# Tuning a minibinder against a bacterial DNA ligase family protein

The target, a bacterial protein with an ATP-dependent DNA ligase family domain: MREVVLGPVWLMQPIPYFGEELEGDWICEPKYDGWRIQLIKCSNDEIKIFGRRLEKNPDWTKKLYYLAGKLKKILPSGTILDAELCSDNGRRFIPSLFCPNPKAKPQIFVFDIIYLNNEFLGNKKLSERKQILKKEINFEEPFYYTEFEPLKDINEALKNAIKQNHEGIIVKKLKSLYIISKDAPTATADWRKIKT

The starting 83-residue minibinder: MDEEEIGELFAELEFETGDPELFSAENIDALLDAAGLDRDGRLSPEERREARRRARRILRRIRRKLGGRRSRAFRRLKRALRR

Modelled complex:
């Protein structure tokens, strides 16, 4: 039950929406136009910040070290958050966030929680993980909770995302578990991406 | 080379050159446009040619700041821009 959190995991990936009917209860989130990021407070309280392509050893901890103080404050030990790294000046300026003298400000939208207090949460459904995330993490700038709504009509959801200048939407099944494998990301039919 | 790798090169080159204005918004735009990244390849040929001209000026600035020092990040950036 309790596990030692030492580093990054292979983050779960959406698959495209192919136009089929979606059975069960689904939610809609904005698809942020950024880089996937995981925010980690290890069991020993060390902060680690990683991208998604673990085969490339995407350790961003040093270059984004200016985020570590706040992460240490807001994260319990043994916690991994799943998020999107954006900039206040769009996707083109995300590289600037890694420079010693950034010309943009980070905006980090957190949409899932994989570990909390050394407990793997992937056996809990998405609705429960969302409740835990909102309750247990005290979000402060530049870290934001990703709001979501029940999915009613895909075409209307996509139109609203366009009005808000999002890249598209992600629709997720409320019963979706978080599946981690040791060697590669798991693609899930329970998360569907729809681009504009 | 993808966007994340180029971002790492920017960070390394700003550190190596000691030039805090090297990656201004304008220079970032020019380098990304010249590399054909993150605009989904929607640049006209004329726009890409202009971006490449501006990118070459940026590369000369980096070389000058390095002062003959070898830089793996600089070599990798040059390679990414030859396309």
């Amino acid at each position: 039950m309790r596990e030692v959190v030492l580093g990054p995991v292979w983050l779960m990936q959406p698959i495209p929406y192919f136009g089929e009917e979606l059975e069960g209860d689904w939610i809609c989130e904005p698809k942020y136009d950024g880089w996937r990021i995981q925010l980690i407070k290890c069991s020993n309280d060390e902060i680690k910040i990683f991208g998604r392509r673990l085969e490339k050893n995407p350790d961003w901890t040093k270059k984004l070290y200016y985020l570590a103080g706040k992460l240490k404050k807001i994260l319990p030990s043994g916690t991994i958050l799943d998020a999107e790294l954006c900039s206040d000046n769009g996707r083109r300026f995300i590289p600037s966030l890694f420079c010693p003298n950034p010309k943009a400000k980070p905006q980090i939208f957190v949409f899932d929680i994989i570990y909390l207090n050394n407990e793997f949460l992937g056996n809990k459904k998405l609705s429960e993980r969302k409740q835990i995330l909102k309750k247990e993490i005290n979000f402060e700038e530049p870290f934001y909770y990703t709001e979501f709504e029940p999915l009613k009509d895909i075409n209307e959801a996509l139109k609203n995302a366009i009005k808000q200048n999002h890249e598209g939407i992600i629709v997720k099944k409320l019963k979706s578990l978080y599946i981690i494998s040791k060697d590669a990301p798991t693609a899930t039919a329970d998360w569907r991406k729809i681009k504009t | 080379m993808d966007e994340e790798e180029i971002g790492e090169l920017f960070a390394e080159l700003e550190f190596e050159t000691g030039d805090p204005e090297l990656f201004s918004a304008e220079n970032i735009d020019a380098l990304l446009d010249a590399a054909g990244l993150d605009r989904d390849g929607r640049l006209s040929p004329e726009e890409r040619r202009e971006a490449r001209r501006r990118a070459r000026r940026i590369l000369r600035r980096i070389r000058r700041k390095l002062g003959g020092r070898r830089s793996r990040a600089f070599r990798r950036l040059k390679r990414a821009l030859r396309r």

The site mixes aromatic target residues (W35, W60, F93, F98) with basic ones (R53, K56, K63, R91, R92, K103). The binder meets it with two helices and neighbouring loops. All structures and binding outcomes here are computational estimates, and none has been measured. Each variant is built on, and compared with, the best design so far, called the incumbent.

## 1. What do E5K and E14L do in helix 1?

The variant underperforms badly in silico and has no reliable pose. E5 forms a salt bridge with target K56, while E14 touches target P100 and hydrogen-bonds to N101. Lysine brings a like charge and leucine's side chain cannot hydrogen-bond, so either could be responsible.

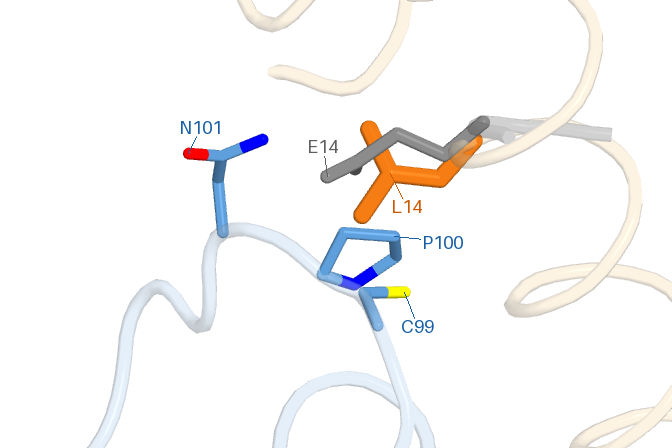
E14L near target C99, P100 and N101, overlaid on the earlier pose, with the old side chain gray, the new one orange and target residues blue. Each close-up shows one of several predicted models, with close polar atoms joined by dashes; some don't hold up in repeat predictions, and the text doesn't count them.

## 2. What if two glutamates are shortened, with E3D and E21D?

Binding is predicted to diminish. In helix 1, D3 keeps the salt bridge to target R91 and adds a hydrogen bond to W35. Loop residue 21 loses its bridge to target K103, perhaps for lack of reach, and E14's hydrogen bonds to target N101 also vanish.

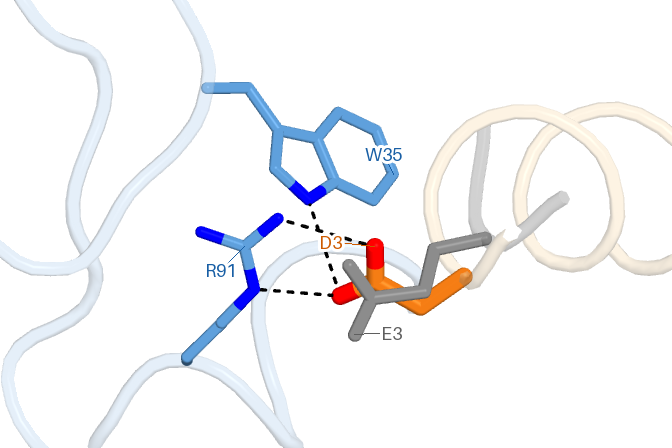
E3D beside target W35 and R91.

## 3. How does the loop replacement F23M fare?

By the model, this variant is far less likely to bind, and its placement is uncertain. F23 only grazes target C99 and K103, so contacts explain little. Its ring may support the binder's own loop.

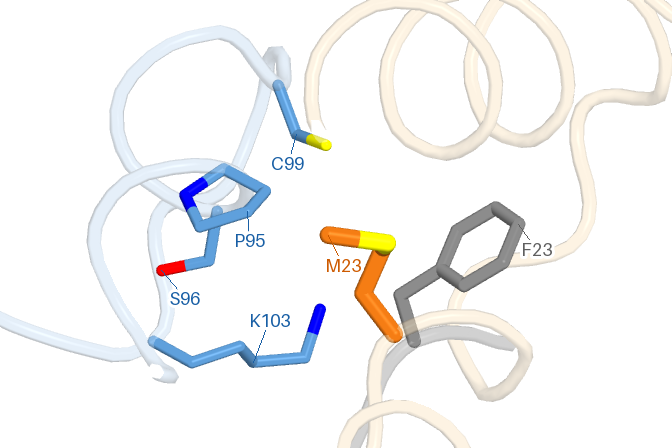
F23M near target P95, S96, C99 and K103.

## 4. What comes of A25H in helix 2?

It strongly outperforms the starting design in silico and becomes the incumbent. Alanine touches only target F93. Histidine keeps that contact and hydrogen-bonds to target N89 and the K103 backbone, suggesting that a polar ring suits this partly aromatic, partly polar spot.

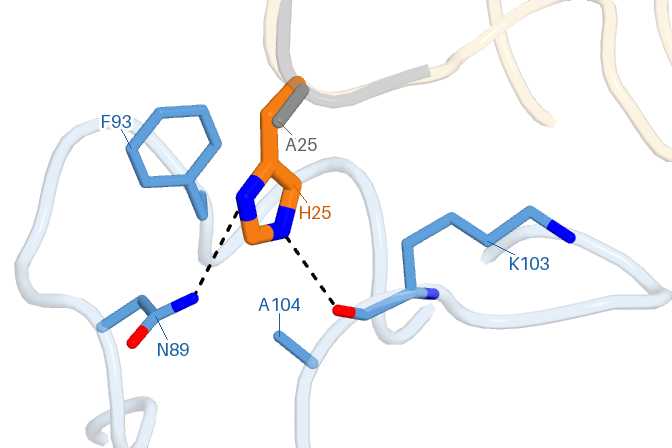
A25H among target N89, F93, K103 and A104.

## 5. What happens with I28L and D38N?

The pair is predicted to diminish binding sharply, leaving no dependable pose. In the incumbent, I28 of helix 2 rests against target F93 and S96, and loop residue D38 pairs with target R92. The altered branching or the lost charge could be to blame.

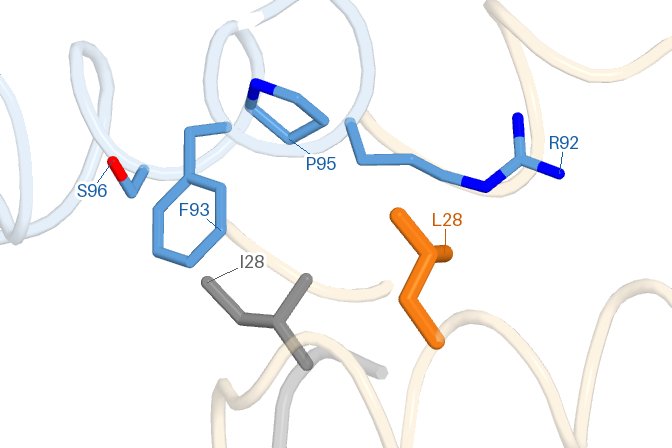
I28L near target R92, F93, P95 and S96.

## 6. Where do E14D and R39F lead?

The variant falls far behind in silico, with no convincing pose. Aspartate keeps the charge at 14 but may be too short to reach target N101. Loop residue R39 hardly meets target R92, and its share in the outcome is unknown.

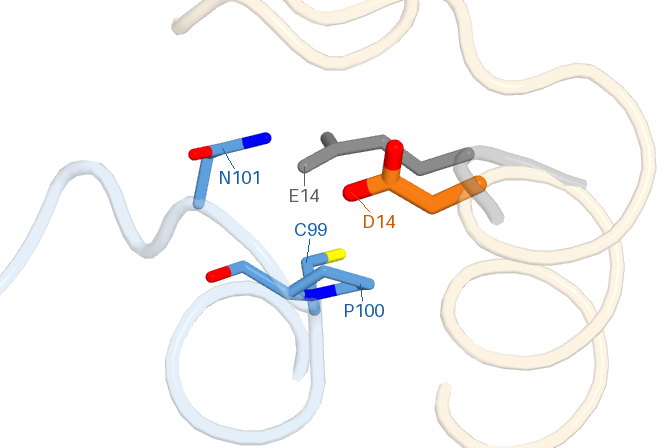
E14D near target C99, P100 and N101.

## 7. What about E3Q with R39S?

The model makes binding less likely. Q3 still lies against target W35, but its salt bridge to R91 becomes a hydrogen bond, hinting that charge matters here. S39 makes no lasting contact with the target.

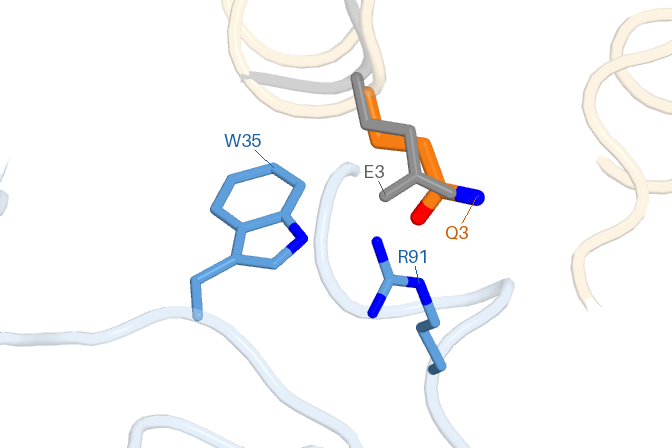
E3Q beside target W35 and R91.

## 8. How does helix 2 respond to I28A and D29A?

Predicted binding drops steeply, and no trustworthy pose emerges. In the incumbent, both residues lean on target F93, and D29 forms a salt bridge with target R92. Two alanines remove nonpolar bulk and charge together, so the effects cannot be separated.

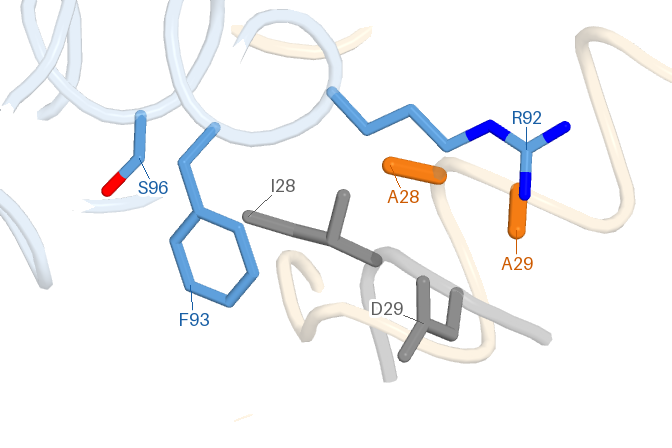
I28A and D29A near target R92, F93 and S96.

## 9. What do F15M and L32M bring?

This variant outperforms the incumbent in silico and replaces it. In helix 1, M15 settles against target P100, which phenylalanine only brushes. In helix 2, M32 keeps leucine's contact with target R92. Flexible methionines may fit these surfaces more closely, though neither is tested alone.

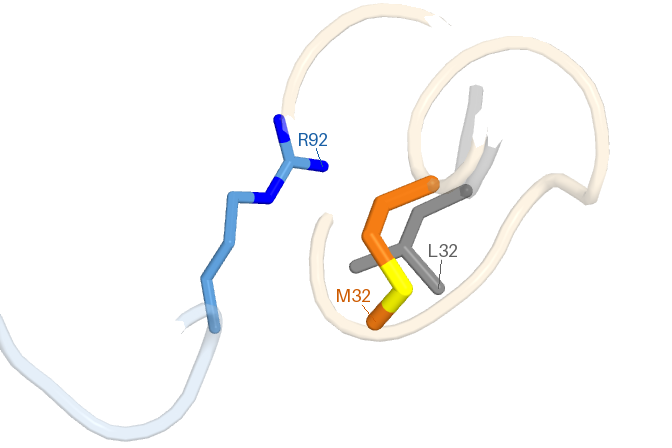
L32M beside target R92.

## 10. What follows from E5P and D29R?

Binding becomes far less likely, by the model, and the pose is unresolved. The replacements remove the acids that pair with target K56 and R92. Proline may also distort helix 1, while R29 would face another positive charge.

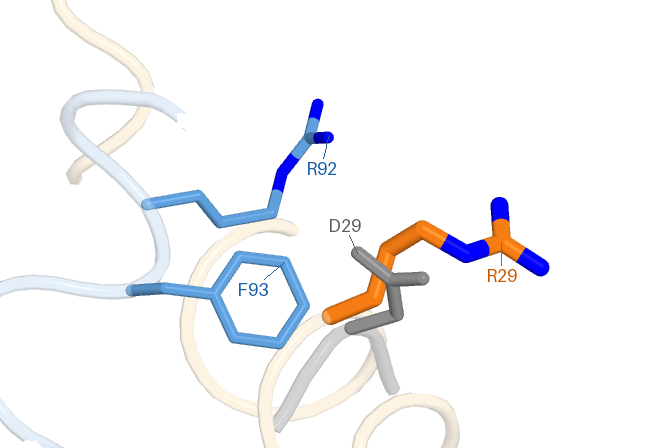
D29R near target R92 and F93.

## 11. How do E14V and S24T compare with the incumbent?

They underperform by a wide margin in silico. V14 still touches target C99 but loses P100 and both hydrogen bonds to N101, a plausible cause. Loop residue 24 merely skims the target before and after. Elsewhere, E3 loses its contact with target W35.

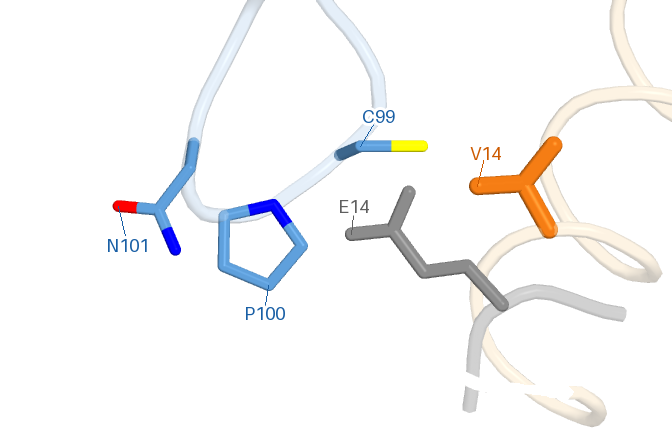
E14V near target C99, P100 and N101.

## 12. What is the effect of A11L and D38Q?

They are predicted to diminish binding greatly. In helix 1, leucine adds target W60 to alanine's contacts with K63 and F98, but the pose shifts, possibly through crowding. Q38 also gives up the salt bridge to target R92.

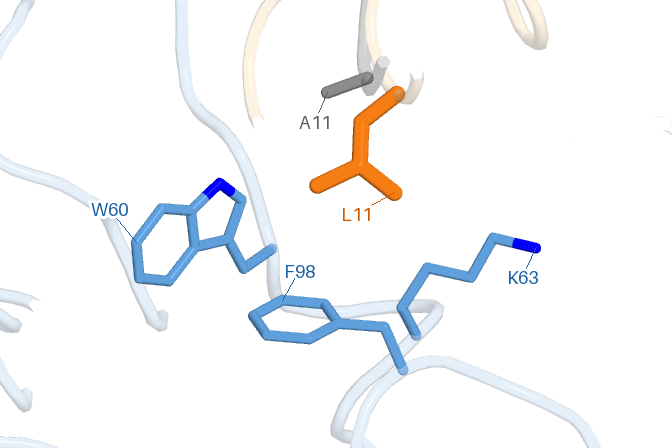
A11L near target W60, K63 and F98, with the old binder overlaid on the new pose.

## 13. What do E4I and E14K do in helix 1?

The variant trails far behind in silico and finds no reliable placement. E4 lies against target W35 and W60, where branched isoleucine may fit poorly. K14 cannot accept the hydrogen bonds that glutamate can from target N101. Either change might account for the result.

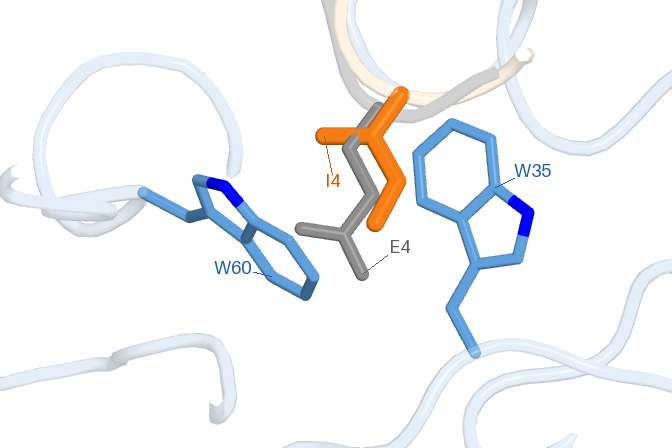
E4I near target W35 and W60, overlaid on the earlier pose.

## 14. What does E3V do alone?

By the model, binding is much less likely, with no credible pose. E3 rests on and hydrogen-bonds to target W35 while pairing with R91. Valine offers neither polar interaction, which suggests that nonpolar contact is not enough here.

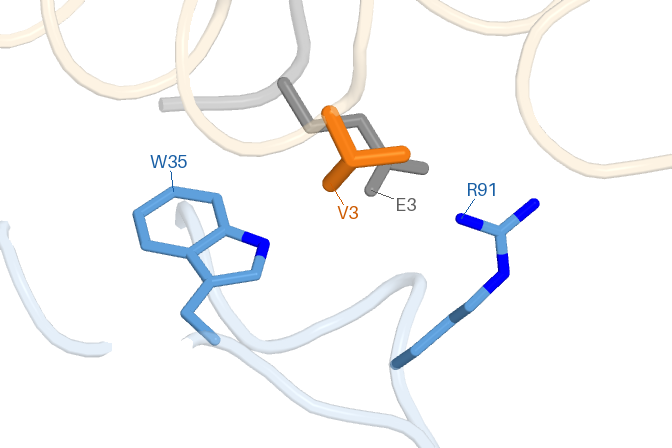
E3V near target W35 and R91.

## 15. How does A11S fare?

Predicted binding is essentially unchanged, and the incumbent stays. Serine keeps the contacts with target K63 and F98 and adds a hydrogen bond to the F98 backbone. That bond may only repay the cost of removing water from the hydroxyl.

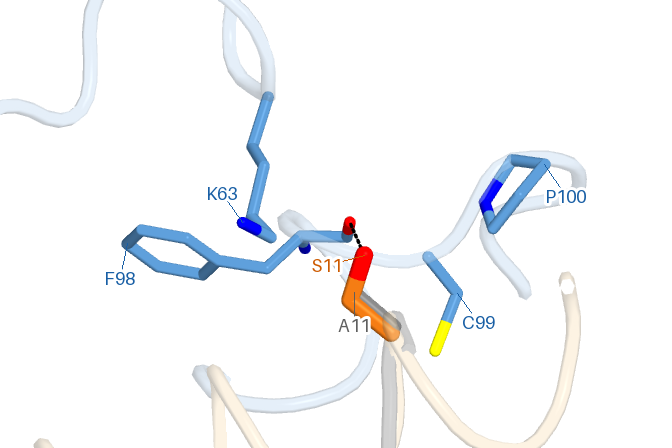
A11S near target K63, F98, C99 and P100.

## 16. What comes of G7A and P20T?

Together they are predicted to boost binding, and the variant becomes the incumbent. A7 sits against target W35 and P95, which glycine scarcely reaches, and may steady helix 1. In the loop, T20 retains proline's contact with target N101 and backbone hydrogen bond to K103. E5's bridge to target K56 disappears. The new packing is a plausible source of the gain, but it is not isolated.

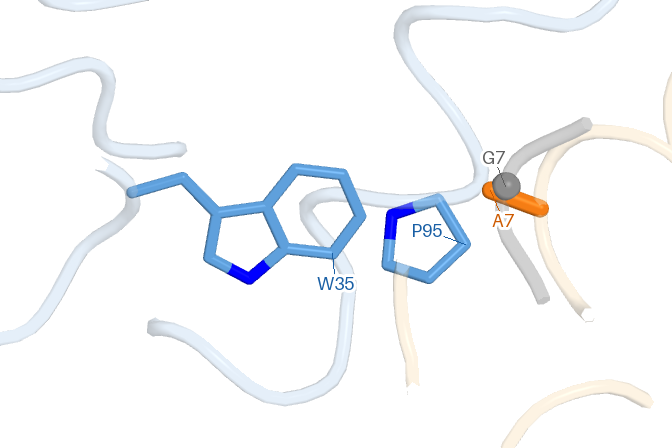
G7A beside target W35 and P95.

## 17. What happens with the loop replacements D2V and D38E?

The variant underperforms in silico. V2 loses aspartate's salt bridges to target R53 and K56. E38 trades a glancing contact with target R92 for packing against R91, which apparently does not compensate.

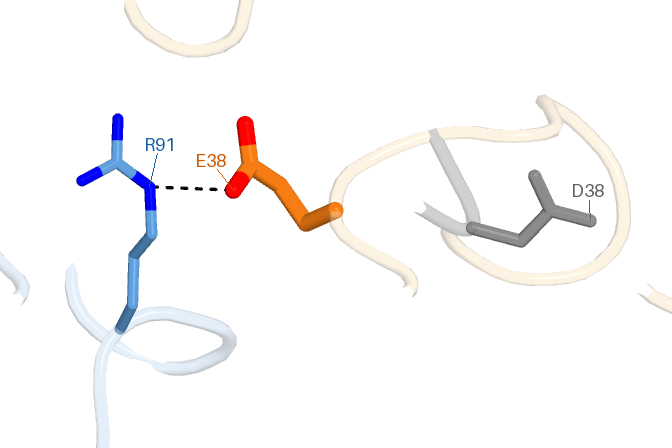
D38E beside target R91, with the old binder overlaid on the new pose.

## The resulting design and what the target wants

Variant 16 is the best overall, carrying G7A, F15M, P20T, A25H and L32M. It far outperforms the starting design in silico, with a confidently predicted interface.

Its sequence: MDEEEIAELFAELEMETGDTELFSHENIDALMDAAGLDRDGRLSPEERREARRRARRILRRIRRKLGGRRSRAFRRLKRALRR

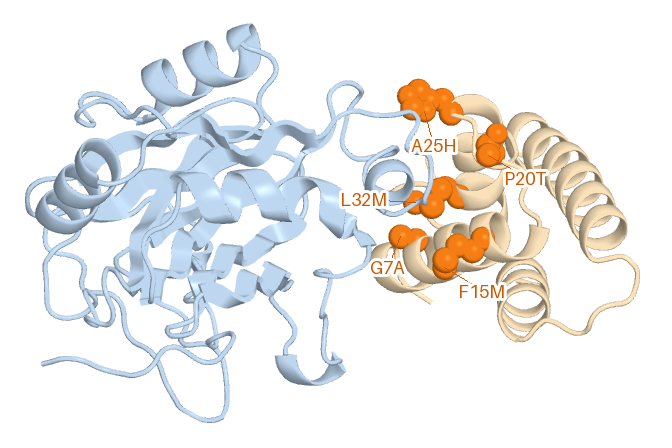
The final complex, with the target pale blue, the binder pale orange and side chains that differ from the start as orange spheres.

The predictions favor acids facing the target's basic residues: binder D2 at R53 and K56, E3 at R91, E21 at K103, and D29 and D33 at R92. They also favor glutamate at binder position 14, hydrogen-bonded to target N101. Every variant replacing it does far worse, although each carries a second change.

For packing, the model favors histidine at binder position 25, the only gain traced to a single replacement. In the final pose it lies against target N89, F93, K103 and A104. The best design also keeps binder E4 on the target's two tryptophans, F23 at C99 and I28 at F93. Small residues appear to suit binder positions 7 and 11, and methionine 15 and 32.

The predictions most directly discourage E3V and F23M. Paired replacements further suggest avoiding the removal, shortening or reversal of the acids that hold the interface, added bulk at position 11, and changes to I28.